# Shaping a minibinder for a tail assembly chaperone

The starting design is a 75-residue helical minibinder that rests its first two helices against its target, a tail assembly chaperone. All structures and outcomes here are computed, and none is measured.

Target: MATDYTTPEGQVRLIIGDLDEGKRLFGDSELQGFLKLCNGSIKRAAADALDTIASSEALLSKKITTQDRSADGPAVADALRKHAEALRKRAAEEEAEANEDPFFEAFNFTPARSAEGEEAR

Starting design: SPMEEKARPNALAALRLVVEFEIFDEQAIRILFEAMRPLSLRAKLRVIDEVLERARDDPEGYRIVLRIRRRVLAQ

Here is the predicted structure of the unmutated complex.
């Protein structure tokens, strides 16, 4: 059976790209730990997991191998840290909206994601 | 079917996340198709079309989900 993406652990795993069952970076208990420390916030837990990968030589190497891509470690680590920062920003925005609207639920897309990533020079 | 009833919310959750977080590498797309595998073609398209409706105001997300839809039809 495929990973259960309706669970918080499955969602964190998808967001961080930890999807190769043979080369998982984190077990369920480790993802549960991130979730606990982040009070159940999926995005904040994913951000913490990404920062952990970016700061660990062993985990970063394992992630690069799992992605089967030709990329240097510093560039991957930087991308992971930028992703983590974006996740925390969006988590804060969603938490503010949820406090104002009790019907703010999953499946609301935010159009702002494109604007944040469009800086090309 | 009971298999399809379990698979539909799982596929919807995965697709929503792939689009929301712009996770478009081949591994993530493969995982999305694995999550949709128990669904009939009609059920796959229904999940995708639900996400398309929610992405209507996001041109990049909409285009991405359309690409996923084309791949489902090409199976």
């Amino acid at each position: 059976m495929a990973t259960d993406y309706t669970t918080p652990e499955g969602q964190v795993r998808l967001i961080i790209g930890d999807l190769d069952e043979g080369k998982r970076l984190f077990g369920d208990s480790e993802l549960q730990g991130f979730l606990k420390l982040c009070n159940g916030s999926i995005k904040r837990a994913a951000a913490d997991a990404l920062d952990t990968i970016a700061s660990s030589e062993a985990l970063l190497s394992k992630k690069i191998t799992t992605q089967d891509r030709s990329a240097d470690g510093p560039a991957v680590a930087d991308a992971l840290r930028k992703h983590a920062e974006a996740l925390r920003k969006r988590a804060a925005e969603e938490e503010a909206e949820a406090n104002e609207d009790p019907f703010f639920e999953a499946f609301n897309f935010t159009p702002a994601r494109s604007a944040e990533g469009e800086e090309a020079r | 079917s009971p298999m399809e009833e379990k698979a539909r919310p799982n596929a919807l959750a995965a697709l929503r996340l792939v689009v929301e977080f712009e996770i478009f590498d081949e591994q993530a797309i493969r995982i999305l198709f694995e999550a949709m595998r128990p669904l009939s073609l009609r059920a796959k398209l229904r999940v995708i079309d639900e996400v398309l409706e929610r992405a209507r105001d996001d041109p990049e997300g909409y285009r991405i989900v359309l690409r996923i839809r084309r791949r489902v039809l090409a199976q």

On binder helix 1, Asn10, Ala13 and Ala14 gather around target Tyr5, while Leu17 and Phe21 cover a largely hydrophobic patch that includes target Leu14, Ile15 and Leu87. Binder Glu20 pairs with target Lys43. From helix 2, Gln27 and Ile31 lean on target Leu19.

Each trial mutates the binder and is compared with the parent, the best design up to that point.

## Helix 1 and the surrounding scaffold

Trial 1. What does Glu50→Lys do on helix 3, where the glutamate has no lasting target contact?

Prediction: The variant is expected to be a much weaker binder, and it cannot be placed reliably on the target. Contacts do not explain this, though reversing a charge might disturb the binder's fold or overall electrostatics.

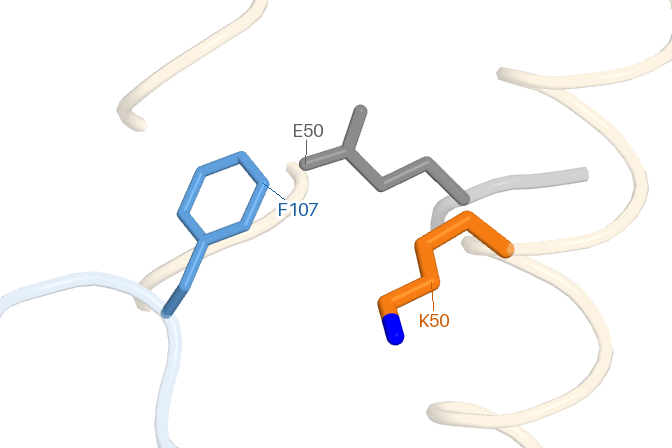
Glu50→Lys overlaid on the parent's pose with target Phe107, showing the old side chain in gray, the new in orange and the target in blue. Only one of the repeated predictions is pictured each time, with dashes for its possible hydrogen bonds; the text counts only contacts that most of the models share.

Trial 2. Does Asp25→Asn matter, at a loop position with no steady target partner?

Prediction: It is expected to hurt, and the binding mode becomes uncertain. The aspartate's charge may support the loop, but no contact shows why.

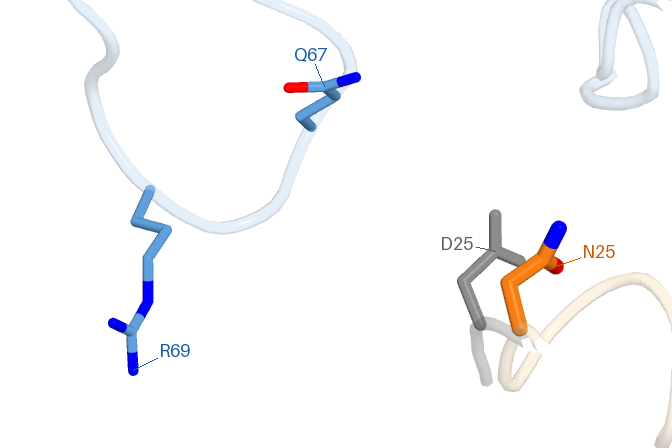
Asp25→Asn with target Gln67 and Arg69.

Trial 3. What about Glu60→Ile on helix 4, also without persistent target contact?

Prediction: The variant matches the parent in silico, more or less, and is not kept. The pose shifts, but isoleucine finds no steady partner either.

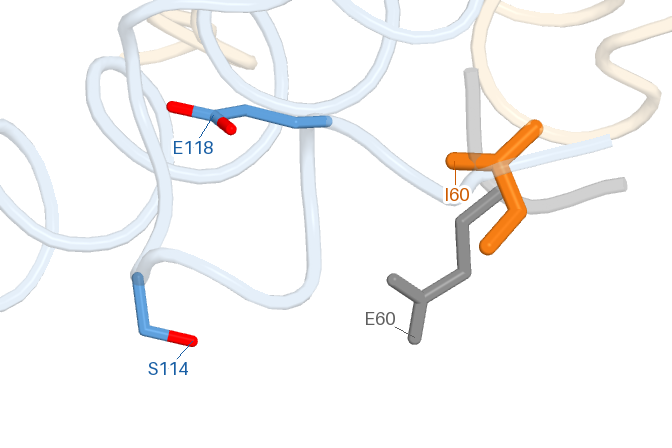
Glu60→Ile with target Ser114 and Glu118.

Trial 4. How does Val19→Thr fare, replacing a helix 1 residue that does not consistently touch the target?

Prediction: It underperforms badly in silico, with no dependable pose. Threonine is similar in shape but polar, so it may upset packing within the binder.

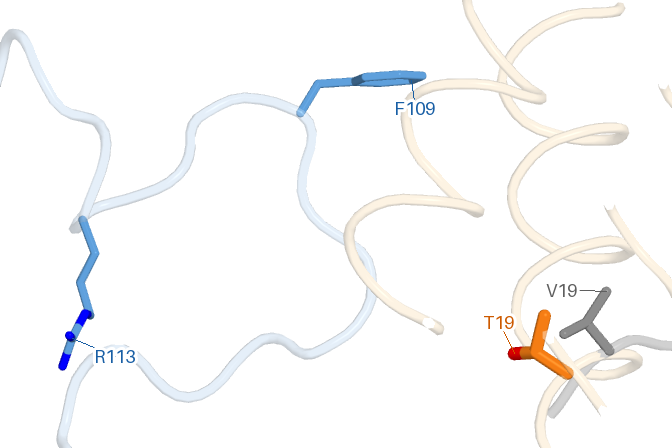
Val19→Thr with target Phe109 and Arg113.

Trial 5. Binder Glu20 forms a salt bridge with target Lys43 but lies near the like-charged target Glu94. What follows from Glu20→Gln?

Prediction: The mutation is predicted to impair binding, and the placement becomes unreliable. Losing the attraction probably costs more than relieving the repulsion gains.

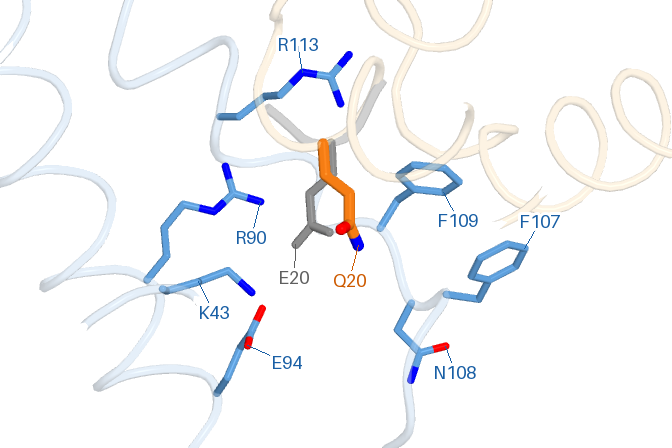
Glu20→Gln overlaid on the parent's pose, with target residues including Lys43, Arg90 and Glu94.

Trial 6. What comes of Ala13→Val + Arg16→Val + Asp57→Glu? Of these, only Ala13 has steady contacts, against target Tyr5 and Thr6.

Prediction: Together they are expected to hurt greatly, and no clear pose emerges. Valine could crowd target Tyr5, and it favors helices less than alanine or arginine does, but no single mutation can be blamed.

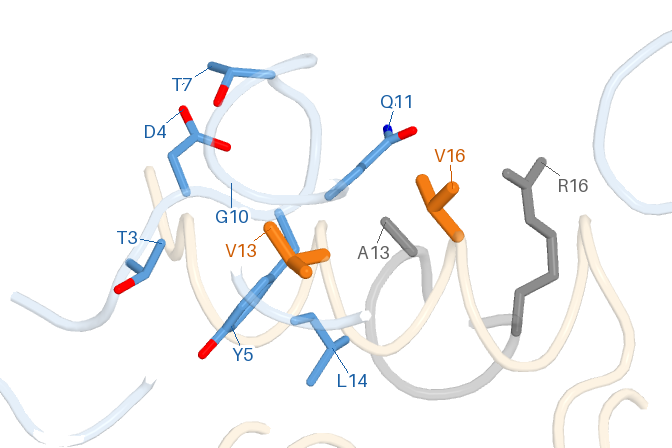
Ala13→Val + Arg16→Val overlaid on the parent's pose, with target residues including Tyr5, Gln11 and Leu14.

Trial 7. How does Glu20→Gln + Glu22→Ala + Glu60→Ile compare, removing the partner of target Lys43 and two acids without regular contacts?

Prediction: This is expected to be a far weaker binder, with no settled placement. The drop exceeds that of Glu20→Gln alone, so the other mutations appear to add a cost in combination.

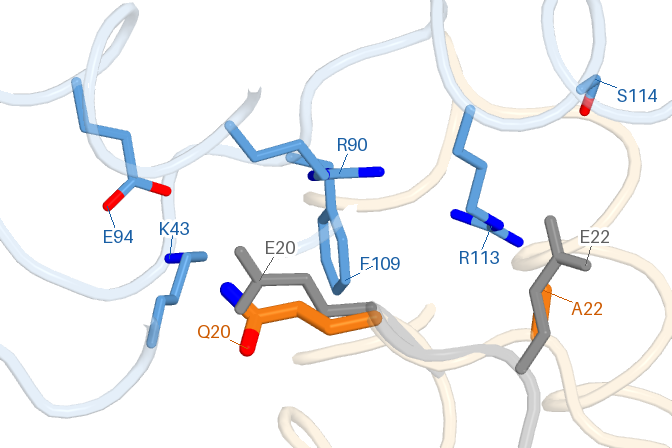
Glu20→Gln + Glu22→Ala overlaid on the parent's pose, with target residues including Lys43, Arg90 and Arg113.

## Around target Leu14 and Tyr5

Trial 8. Binder Val18 only grazes target Leu14. What does Val18→Met change?

Prediction: The variant outperforms the parent by a wide margin in silico and takes its place. Methionine also just brushes Leu14, so direct contact does not explain the gain. The pose shifts, suggesting that the longer, flexible side chain lets the binder seat differently.

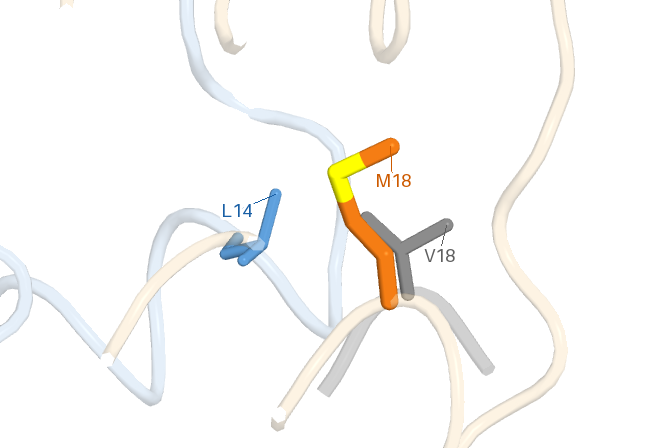
Val18→Met with target Leu14.

Trial 9. What happens with Ile31→Ala on helix 2, where isoleucine lies against target Tyr5 and Leu19?

Prediction: It is predicted to improve binding and is carried forward. Alanine hardly reaches either residue, but binder Met18 now sits firmly against target Leu14. Removing bulk may let the neighboring helix settle closer.

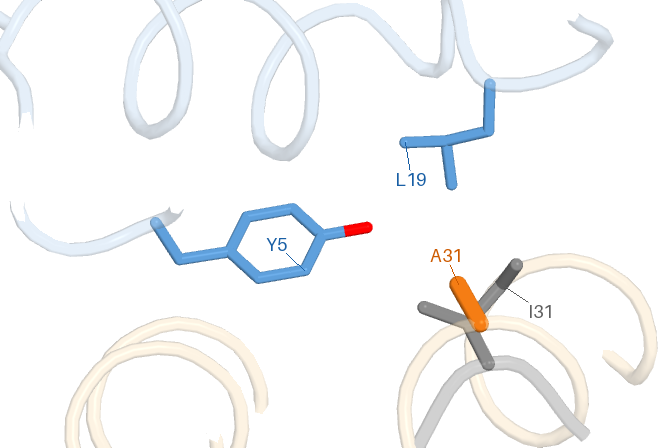
Ile31→Ala with target Tyr5 and Leu19.

Trial 10. In this parent, Asn10 hydrogen-bonds to the backbone of target Thr3 and Tyr5, Leu17 covers target Gln11 and Leu14, and Glu20 pairs with target Lys43 and Arg90. What does Asn10→Asp + Leu17→Tyr + Glu20→Asn do?

Prediction: The set is predicted to impair binding severely, leaving no trustworthy pose. Aspartate lacks asparagine's side-chain hydrogen-bond donor, tyrosine may be too large, and asparagine cannot form salt bridges. Any of these could contribute.

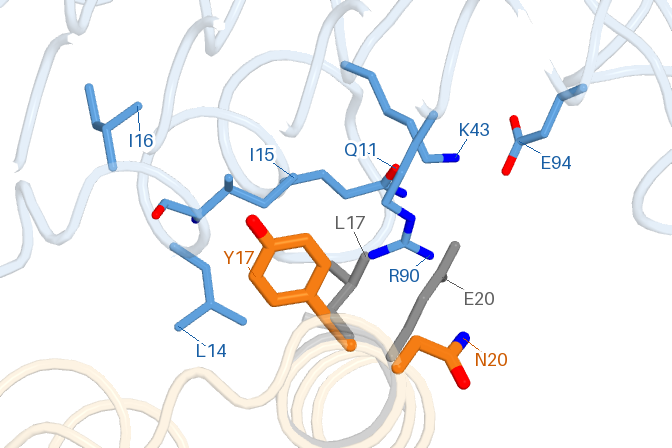
Leu17→Tyr + Glu20→Asn overlaid on the parent's pose, with target residues including Gln11, Leu14, Lys43 and Arg90.

## Helix 2 and the target's Leu19 loop

Trial 11. What is the effect of Gln27→Trp + Glu34→Arg + Ile64→Gln? Binder Gln27 touches target Leu19, Glu34 touches target Ala2, and Ile64 on helix 4 has no steady partner.

Prediction: The variant is expected to be a stronger binder and becomes the parent. Trp27 spreads over target Leu19, Asp20 and Gln67. Arg34 hydrogen-bonds to the backbone of target Leu19 and forms a salt bridge with target Glu21. Binder Ala31 now nestles against that leucine, while Gln64 stays unengaged. A fuller grip on this acidic loop is the likely reason, though the credit belongs to the set.

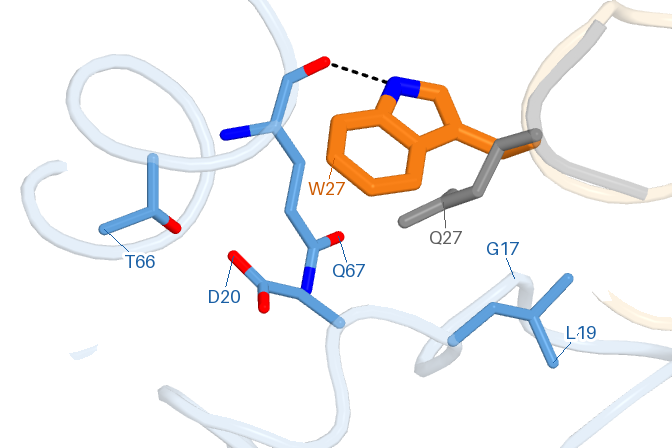
Gln27→Trp with target residues including Leu19, Asp20 and Gln67.

Trial 12. With binder Ala31 resting on target Leu19, how does Ala31→Tyr fare?

Prediction: It underperforms in silico. Tyrosine still touches Leu19, but binder Arg34 loses its hydrogen bond to that residue's backbone. The ring may hold helix 2 away from the loop.

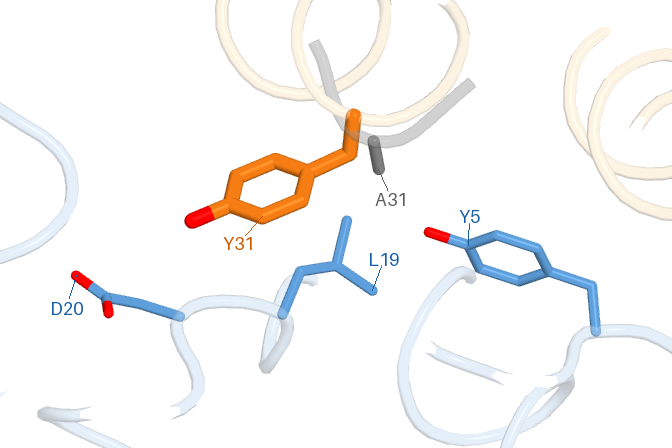
Ala31→Tyr with target Tyr5, Leu19 and Asp20.

Trial 13. And Ala31→Met, at the same contact with target Leu19?

Prediction: A much weaker binder is expected. Methionine keeps the contact, but binder Arg34 again loses its hydrogen bond, and binder Glu20 comes near target Glu94. Alanine beats isoleucine, tyrosine and methionine here, which suggests limited room, although size alone does not explain why methionine fares worse than tyrosine.

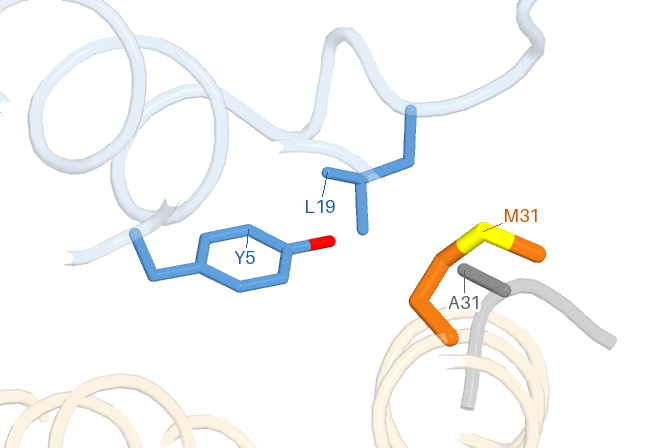
Ala31→Met with target Tyr5 and Leu19.

Trial 14. What does Trp27→Gln + Ile29→Val + Lys44→Arg do? Only Trp27 has regular contacts, with target Leu19, Asp20 and Gln67.

Prediction: Binding is expected to stay about level, and the parent is retained. Gln27 touches target Leu19 and hydrogen-bonds to target Gln67, while binder Arg34 loses its salt bridge to target Glu21. Neither the ring nor that bridge seems essential, perhaps because the new bond compensates.

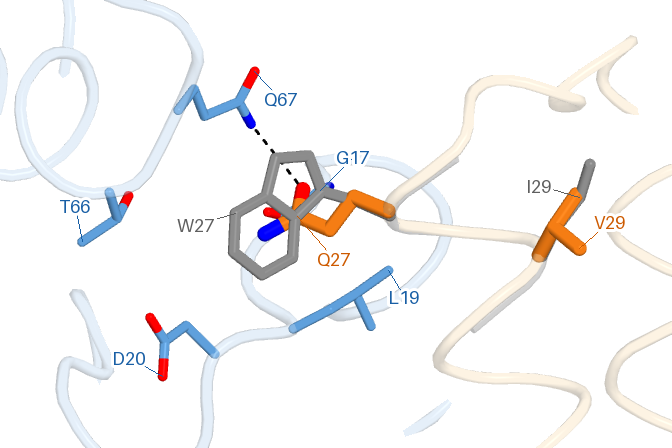
Trp27→Gln + Ile29→Val with target residues including Leu19, Asp20 and Gln67.

## The center and rim of the interface

Trial 15. Binder Leu17 and Met18 both lie on target Leu14, and Glu20 bridges target Lys43 and Arg90. What follows from Leu17→Ala + Met18→Gln + Glu20→Gly?

Prediction: The combination is expected to hurt badly, with no reliable placement. It removes hydrophobic surface and a paired charge, and glycine may loosen the helix, but these effects cannot be separated.

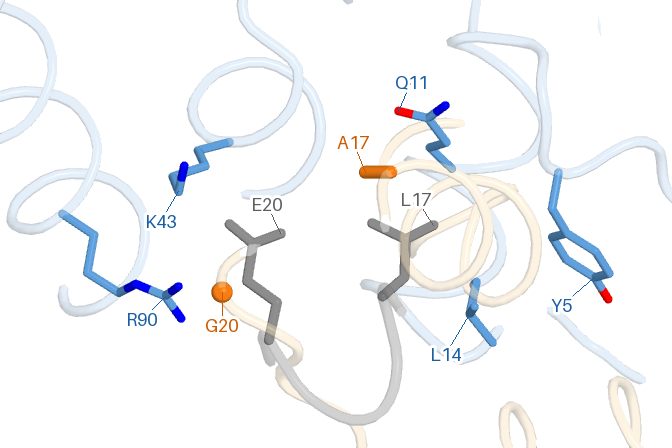
Leu17→Ala + Glu20→Gly overlaid on the parent's pose, with target residues including Leu14, Lys43 and Arg90.

Trial 16. What about Trp27→Arg, replacing the ring that covers target Leu19, Asp20 and Gln67?

Prediction: Little change in binding is predicted, so the parent stays. Arginine lies along target Gln67 and hydrogen-bonds to the backbone of target Thr66, apparently an even trade for the lost packing.

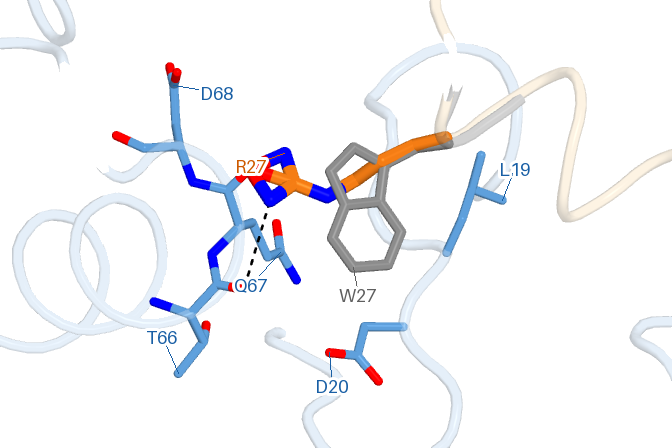
Trp27→Arg with target residues including Leu19, Thr66 and Gln67.

## The whole interface

The best design comes from trial 11 and carries Val18→Met + Gln27→Trp + Ile31→Ala + Glu34→Arg + Ile64→Gln. It far outperforms the starting design in silico, with a confidently modelled interface.

Final design: SPMEEKARPNALAALRLMVEFEIFDEWAIRALFRAMRPLSLRAKLRVIDEVLERARDDPEGYRQVLRIRRRVLAQ

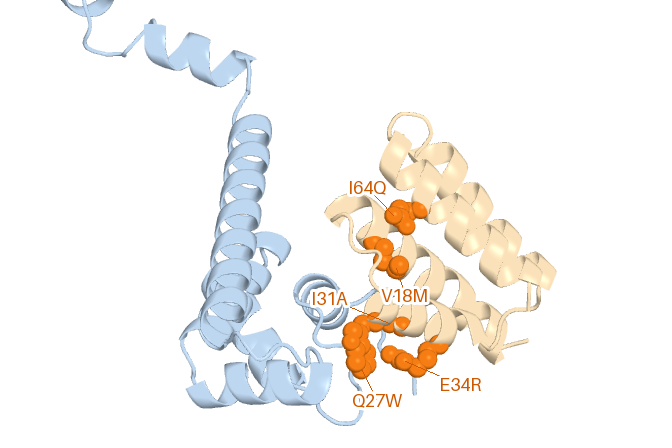
The final complex, with the target in pale blue, the binder in pale orange and side chains that differ from the start as orange spheres.

On binder helix 1, the predictions favor a hydrophobic center of Leu17, Met18 and Phe21 over target Leu14, Ile15 and Leu87, with methionine much preferred to valine at position 18. They also favor an acid at position 20, facing target Lys43 and Arg90. Binder Asn10, Ala13 and Ala14 supply hydrogen bonds and close packing around target Tyr5, though none is tested alone.

On helix 2, they favor a small residue at position 31. Arginine at 34 appears to suit the target loop, and the loss of its backbone hydrogen bond accompanies poorer results. Position 27 is permissive, with tryptophan, glutamine and arginine all appearing in comparable designs.

The predictions argue against adding bulk at binder position 31, neutralizing Glu20 or replacing several helix 1 contacts at once. They also favor keeping binder Val19, Asp25 and Glu50, which seem to matter even without steady contact with the target.